The target was a DUF3060 domain-containing protein from Pseudoleptotrichia goodfellowii: MFPTVISILMHKIRKQKTAVKKAKSTKGKKIVINGASITKTVTLNGESLEITGASNHITVKGNVSSLTVNGADNTVTLDSVSSINVYGTSNKIYYKTAPSKSGKPSISVTGADSTVSKR

The starting design was an 86-residue minibinder: EPPAKYELPLTVRLKDGRTYLIRARLLEGNVVELRVNGRVYTSIAEDVETRDQFIAAVMRVFVENYRDEPELMVAFFKEALKVMKQ

Here is the predicted structure of the unmutated complex.
């Protein structure tokens, strides 16, 4: 199942104020990847990312505001991320940096045998 | 009972002896029905075409309702993973 990756609630308003709001709301958008055995590289610019399923191998380039992983045996490799939330078992998450002064994201891991490591 | 395109029946036993009878079904209209010991949760899923996509959709519904019960969540995920790998 692949729900709509980007959900945009659009009003038929042709004003410049709408264009500015769309640009700002793009950073608040959530990208969703659901499935099994998906190998994919995505590039994000401030969006949130949710990965649900099993044995997915996702490489994320760019800046991610929030990563959520719900599943088993997923591997996610990130560049820059502000927040990481992991649910399930045996998920492996790698990140290079975070925008905070410490270079470390907020990390929450629920379940068993999942790891979040800096690379 | 309504016909289901996919079904995931599981019995999960925790270390403390609690037993959970879990039955998930994909019904018409892409309705994911998750039943856990008599409690029923439904959600409309988009773009569910394969069995693996169905199981992933069930995992999402499970986290939404049971994220504060990590032992149960882990046990369910392990069993669901076995089904995906068969």
């Amino acid at each position: 199942m692949f729900p709509t990756v980007i959900s945009i609630l659009m009003h038929k308003i042709r004003k410049q104020k709408t264009a500015v709001k769309k640009a700002k709301s793009t950073k608040g958008k959530k990208i969703v990847i659901n499935g099994a055995s998906i190998t994919k590289t995505v590039t994000l610019n401030g969006e949130s990312l949710e990965i649900t399923g099993a044995s997915n191998h996702i490489t994320v380039k760019g800046n991610v505001s929030s990563l959520t992983v719900n599943g088993a045996d997923n591997t996610v490799t990130l560049d820059s991320v502000s927040s990481i939330n992991v649910y399930g078992t045996s998920n492996k998450i790698y990140y290079k940096t975070a925008p905070s002064k410490s270079g470390k994201p907020s990390i929450s891991v629920t379940g068993a045998d999942s790891t979040v490591s800096k690379r | 009972e309504p016909p289901a395109k996919y079904e995931l029946p599981l019995t999960v036993r925790l270390k403390d002896g609690r037993t959970y009878l879990i039955r998930a079904r994909l019904l018409e209209g892409n309705v994911v029905e998750l039943r856990v010991n008599g409690r029923v949760y439904t959600s409309i899923a988009e773009d569910v075409e394969t069995r693996d996509q169905f199981i992933a959709a069930v995992m999402r519904v499970f986290v939404e309702n049971y994220r504060d019960e990590p032992e149960l969540m882990v046990a369910f995920f392990k069993e669901a993973l076995k089904v995906m790998k068969q």

The site spanned target strands and loops rich in small residues, including Gly35, Ala36, Gly53, Ala54, Gly71, Ala72, Gly88 and Gly111. Among them lay larger side chains such as Asn34, Glu50, Asn70, Asp73 and Tyr87. The binder covered this surface with two helices and their connecting loop. All structures and binding effects described here were computed, and none was measured experimentally.

## Mutant 1: V74L

Val74, in the binder's second helix, rested against target Gly111 and Ala112. Its replacement with leucine was predicted to be very harmful. No reliable binding arrangement emerged, perhaps because the longer side chain fitted poorly so near the target backbone.

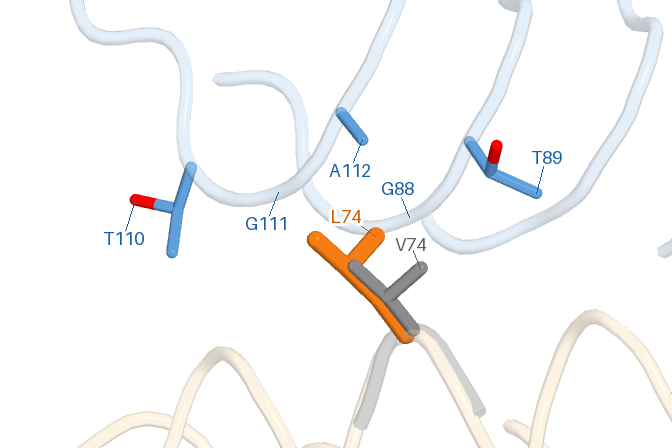
V74L laid onto the earlier pose near target Gly88, Thr110 and Gly111, with the old side chain gray, the new one orange and target residues blue. Each close-up shows one of several predicted models, with close polar atoms joined by dashes; the text counts only contacts that most of the models share.

## Mutant 2: S43D

Ser43, in the binder's fourth strand, had no stable contact with the target. Aspartate was predicted to be very helpful, and this mutant became the best design so far. Asp43 made no stable contact either, but the binder shifted: its Ala56 backbone formed a hydrogen bond to target Asn34, while its Arg60 lost a salt bridge to target Glu50. The benefit was presumably indirect.

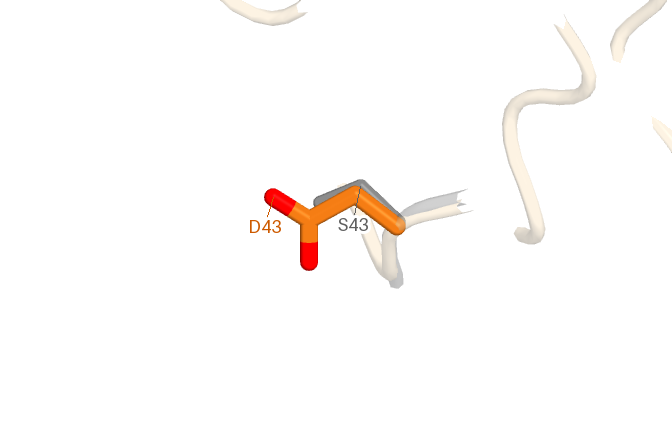
S43D, with the old binder laid onto the new pose and no target residue close enough to draw.

## Mutant 3: M84I

Met84 in the second helix lay against target Ala54. Isoleucine was predicted to be harmless, but was not kept. It touched target Ala36 instead, and the shifted binder exchanged hydrogen bonds to target Asn34 for new packing, changes that may have offset each other.

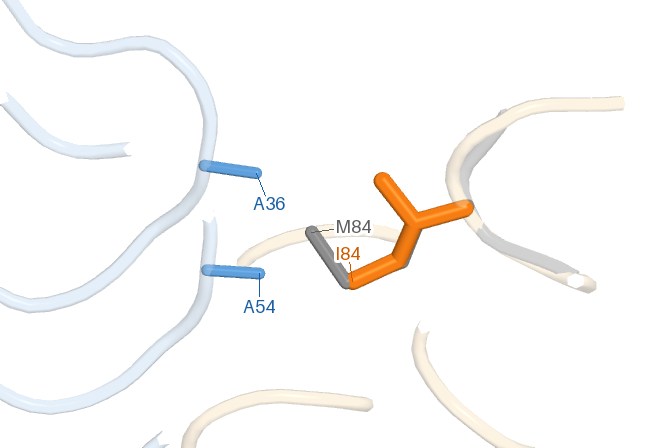
M84I near target Ala36 and Ala54, with the old binder laid onto the new pose.

## Mutant 4: V74A

In the best design so far, Val74 contacted target Tyr87, Gly88, Thr110 and Gly111. Shortening it to alanine was predicted to be harmful. Only the Thr110 contact survived, suggesting that lost packing was the cost.

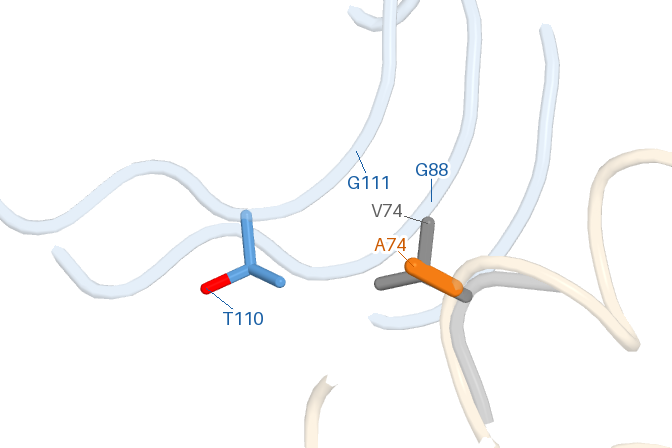
V74A near target Gly88, Thr110 and Gly111, with the old binder laid onto the new pose.

## Mutant 5: V74L

Leucine again replaced Val74 over that patch, now with S43D present. The replacement was predicted to be harmful. Leucine reached the same target residues as valine, so the contacts did not explain the loss, although its shape may have fitted less well.

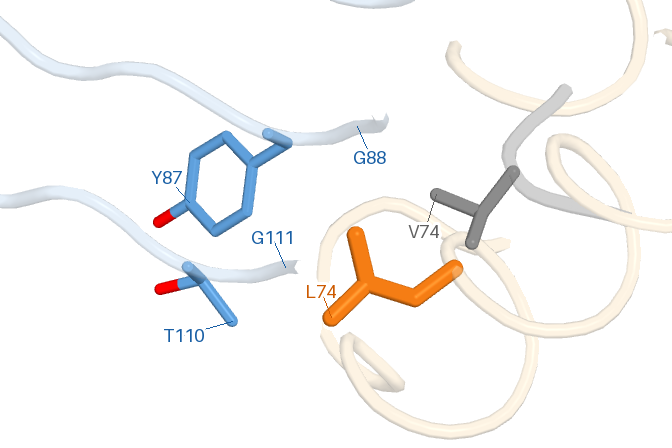
V74L beside target Tyr87, Gly88, Thr110 and Gly111.

## Mutant 6: A56V

Ala56, in the first helix, lay on target Gly35 and Ala36 and hydrogen-bonded through its backbone to Asn34. Valine was predicted to be harmless and was not retained. It lost that bond but added packing against target Asn34 and Gly53, while binder Arg60 traded its bond to Asn34 for interactions with target Glu50 and Thr52. There appeared to be room for a modest enlargement.

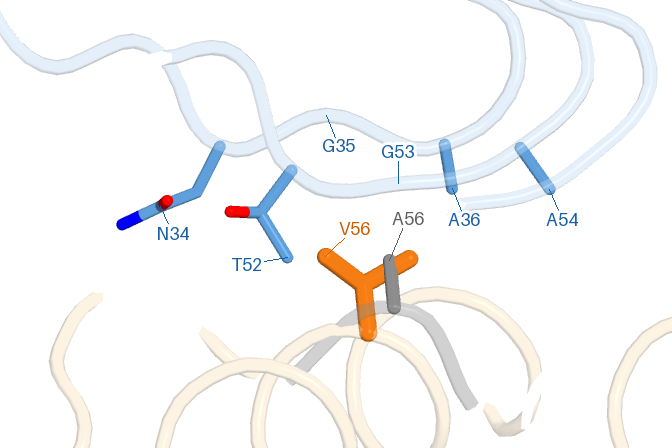
A56V among target Asn34, Gly35, Ala36 and Gly53.

## Mutant 7: D52E+A56T+R60N

Along the first helix, Asp52 grazed target Ala36, Ala56 covered target Gly35 and Ala36, and both Ala56 and Arg60 hydrogen-bonded to target Asn34. Together, their replacements were predicted to be very harmful. The binder moved and both bonds disappeared, leaving Thr56 on target Gly35 and Asn60 against target Asn34. No single replacement could be blamed.

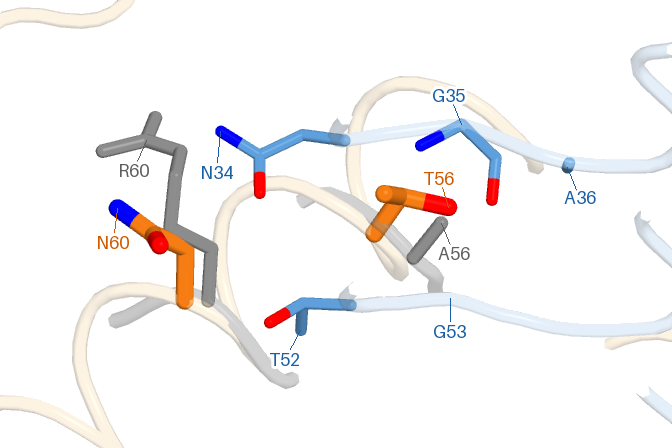
A56T and R60N near target Asn34, Gly35, Ala36 and Thr52.

## Mutant 8: D16S+E64Y+V74D

Binder Asp16, in a loop, and Glu64, in the first helix, lacked stable target contacts, whereas Val74 occupied the patch around target Gly88 and Gly111. This combination was predicted to be very harmful, and the binder could not be placed reliably. Burying a charge at position 74 was a plausible cause, though it was not tested alone.

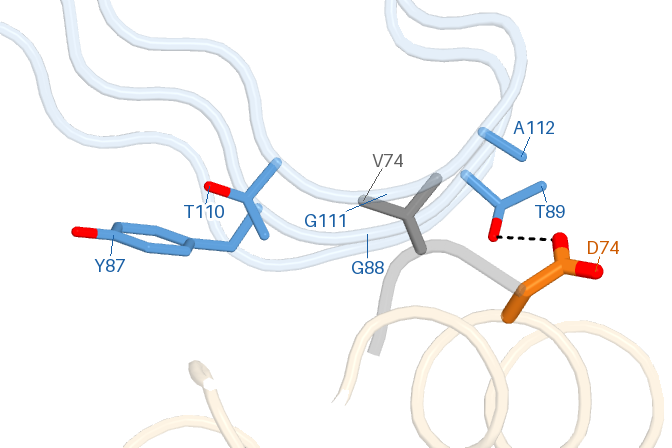
V74D near target Tyr87, Gly88, Thr110 and Gly111.

## Mutant 9: R67M

Arg67, in the loop between the helices, formed a salt bridge with target Glu50 while lying near the similarly charged Lys30. Methionine was predicted to be very harmful. It only brushed target Tyr87 and Thr110, and binder Ala56 lost its contacts as the pose changed. The salt bridge may have helped to position the first helix.

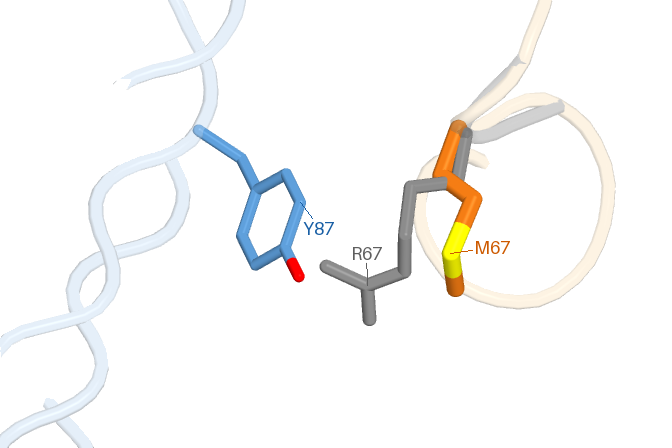
R67M near target Tyr87, with the old binder laid onto the new pose.

## Mutant 10: A56L

Leucine replaced Ala56, which sat on target Gly35 and Ala36. Unlike valine, it was predicted to be very harmful, and no dependable complex was obtained. Leucine probably exceeded the space between the helix and the target strand.

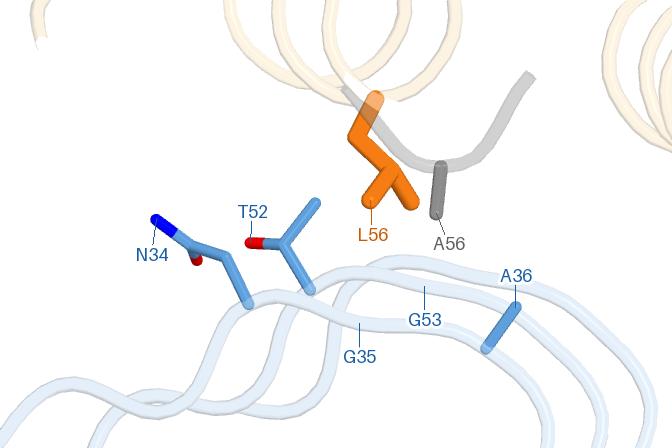
A56L beside target Asn34, Gly35, Ala36 and Gly53.

## Mutant 11: L81R

Leu81 in the second helix leaned on target Ala72 and Asp73. Arginine here was predicted to be very harmful. It kept both contacts and added a salt bridge to Asp73, but the binder shifted, drawing its Ala56 off target Gly35 and Ala36. The new charge pair apparently did not repay the disturbance elsewhere.

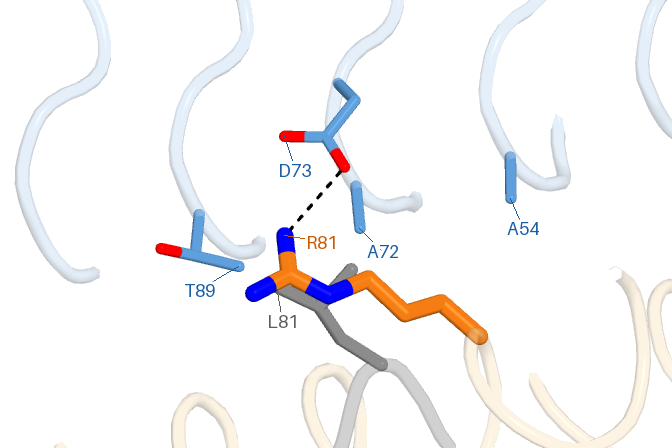
L81R near target Ala54, Ala72, Asp73 and Thr89.

## Mutant 12: R60V+V74A+L81H

Binder Arg60 hydrogen-bonded to target Asn34, Val74 covered the patch around target Thr110, and Leu81 met target Ala72 and Asp73. Replacing all three was predicted to be helpful, giving a new best design so far. In the shifted pose, Val60 packed against target Asn34 and Thr52, and Ala74 touched only target Thr110. His81 kept leucine's contacts and added a hydrogen bond to target Asp73, while binder Ala56 lost its backbone bond. Since V74A alone had been unfavorable, the gain probably arose from one or both of its partners, or from the combination.

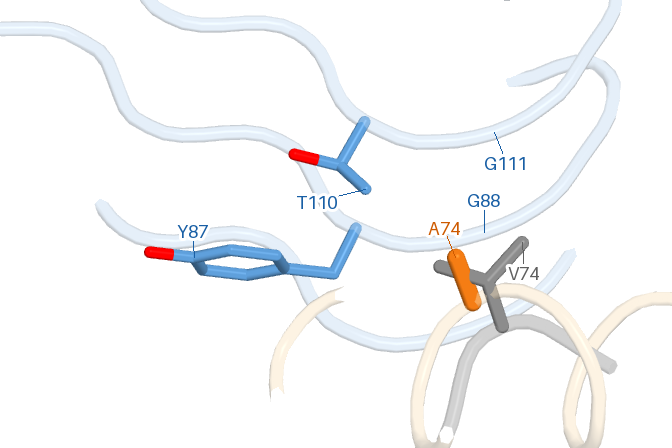
V74A beside target Tyr87, Gly88, Thr110 and Gly111.

## Mutant 13: D52G

Binder Asp52 made only glancing contact with target Ala36. Its replacement with glycine was predicted to be very harmful. The marginal contact persisted and offered no explanation, but glycine's flexibility may have destabilized the first helix.

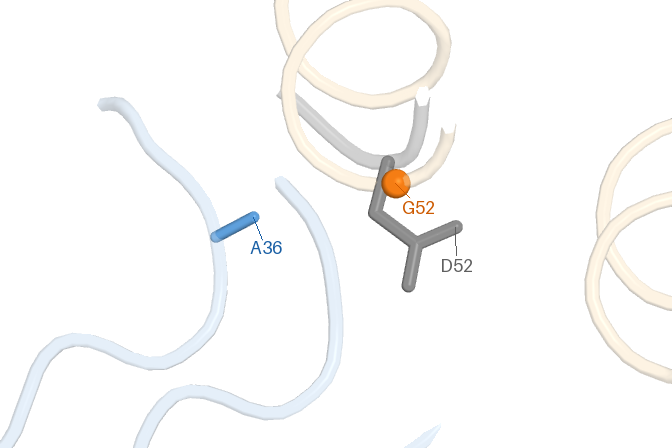
D52G near target Ala36.

## Mutant 14: M73R

Met73 in the second helix rested on target Tyr87. Arginine was predicted to be harmless, and was not carried forward. The pose shifted, with Arg73 still against Tyr87 and now hydrogen-bonded to target Asn70. Its long aliphatic stem probably stood in for methionine.

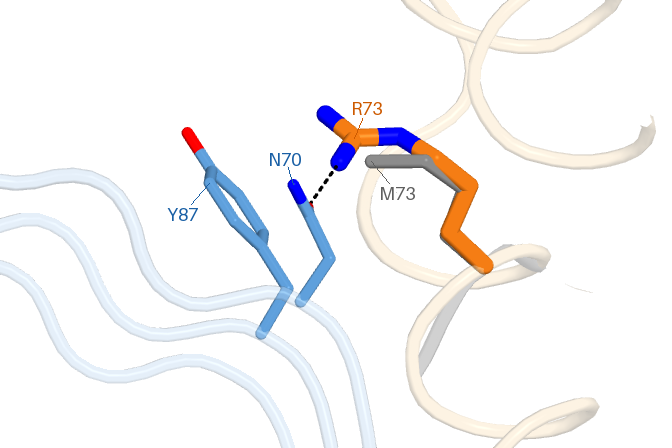
M73R near target Asn70 and Tyr87, with the old binder laid onto the new pose.

## Mutant 15: V63N+R67H+K78H

Val63 in the first helix touched target Asn70, Arg67 paired with target Glu50, and Lys78 in the second helix skimmed target Thr89. The triple replacement was predicted to be very harmful. As the binder moved, Asn63 and His78 gained hydrogen bonds to target Glu50 and Thr89, respectively, but His67 held no stable contact. Losing the salt bridge may have mattered, as with R67M, although its share could not be separated.

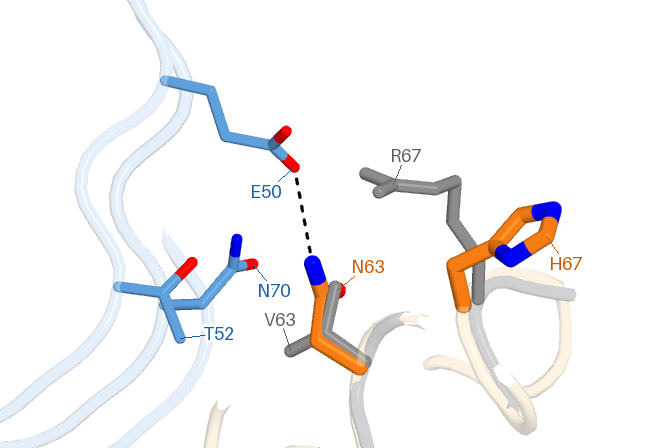
V63N and R67H near target Glu50, Thr52 and Asn70, with the old binder laid onto the new pose.

## Mutant 16: N65E

Asn65 in the first helix made no lasting target contact. Glutamate was predicted to be harmless but was not adopted. Although binder His81 gained a contact with target Thr89, Glu65 itself stayed out of the interface, which probably explained the tolerance.

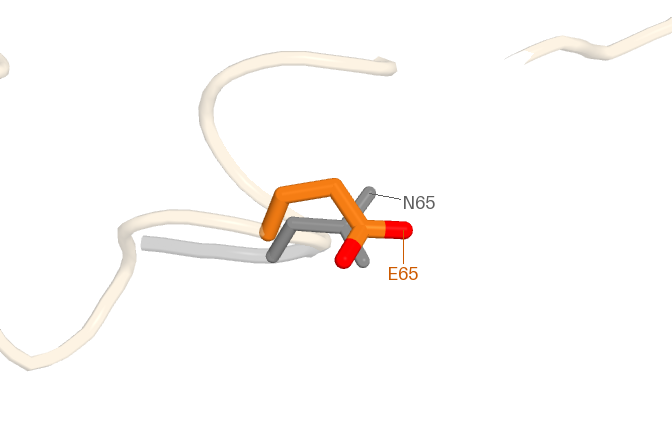
N65E, with no target residue close enough to draw.

## Mutant 17: F76M

Phe76 in the second helix had no persistent target contact. Methionine was predicted to be helpful and was kept. It did not engage the target either, but the pose shifted and binder Lys78 settled against target Thr89. Altered packing within the binder may have repositioned the helix.

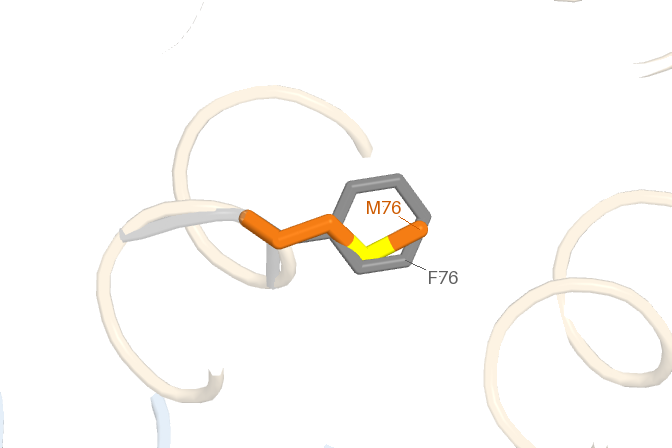
F76M, with the old binder laid onto the new pose and no target residue close enough to draw.

## The final design and the target's preferences

The best design overall carried S43D+R60V+V74A+F76M+L81H and was predicted to be far better than the start, with a confidently modelled interface: EPPAKYELPLTVRLKDGRTYLIRARLLEGNVVELRVNGRVYTDIAEDVETRDQFIAAVMVVFVENYRDEPELMAAMFKEAHKVMKQ

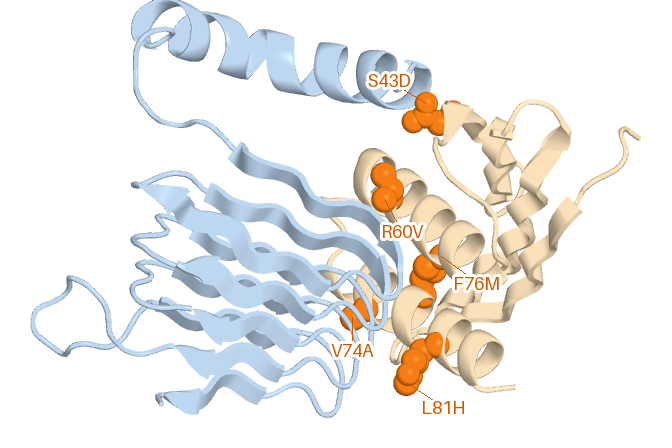
The final complex, with the target pale blue, the binder pale orange and side chains that differ from the start as orange spheres.

The predictions favored close, largely nonpolar packing over the target's glycine-rich face. In the first helix, this meant alanine or valine at position 56 over target Gly35 and Ala36, with binder Met59, Val60 and Val63 extending the contact. In the second, Phe77 covered target Asn70, Gly71, Tyr87 and Gly88, although, like Met59, it was never varied. Binder position 73 accepted methionine or arginine against target Tyr87, and position 84 accepted methionine or isoleucine. Position 74 preferred valine in single comparisons, with alanine succeeding only in combination.

The favored polar contacts joined binder Arg67 to target Glu50 and, within that same combination, binder His81 to target Asp73. Asp43 and Met76 appeared to help from outside the interface. The predictions disfavored leucine at binder positions 56 and 74, glycine at 52, arginine at 81 and the loss of Arg67. An added hydrogen bond or salt bridge did not by itself ensure better predicted binding.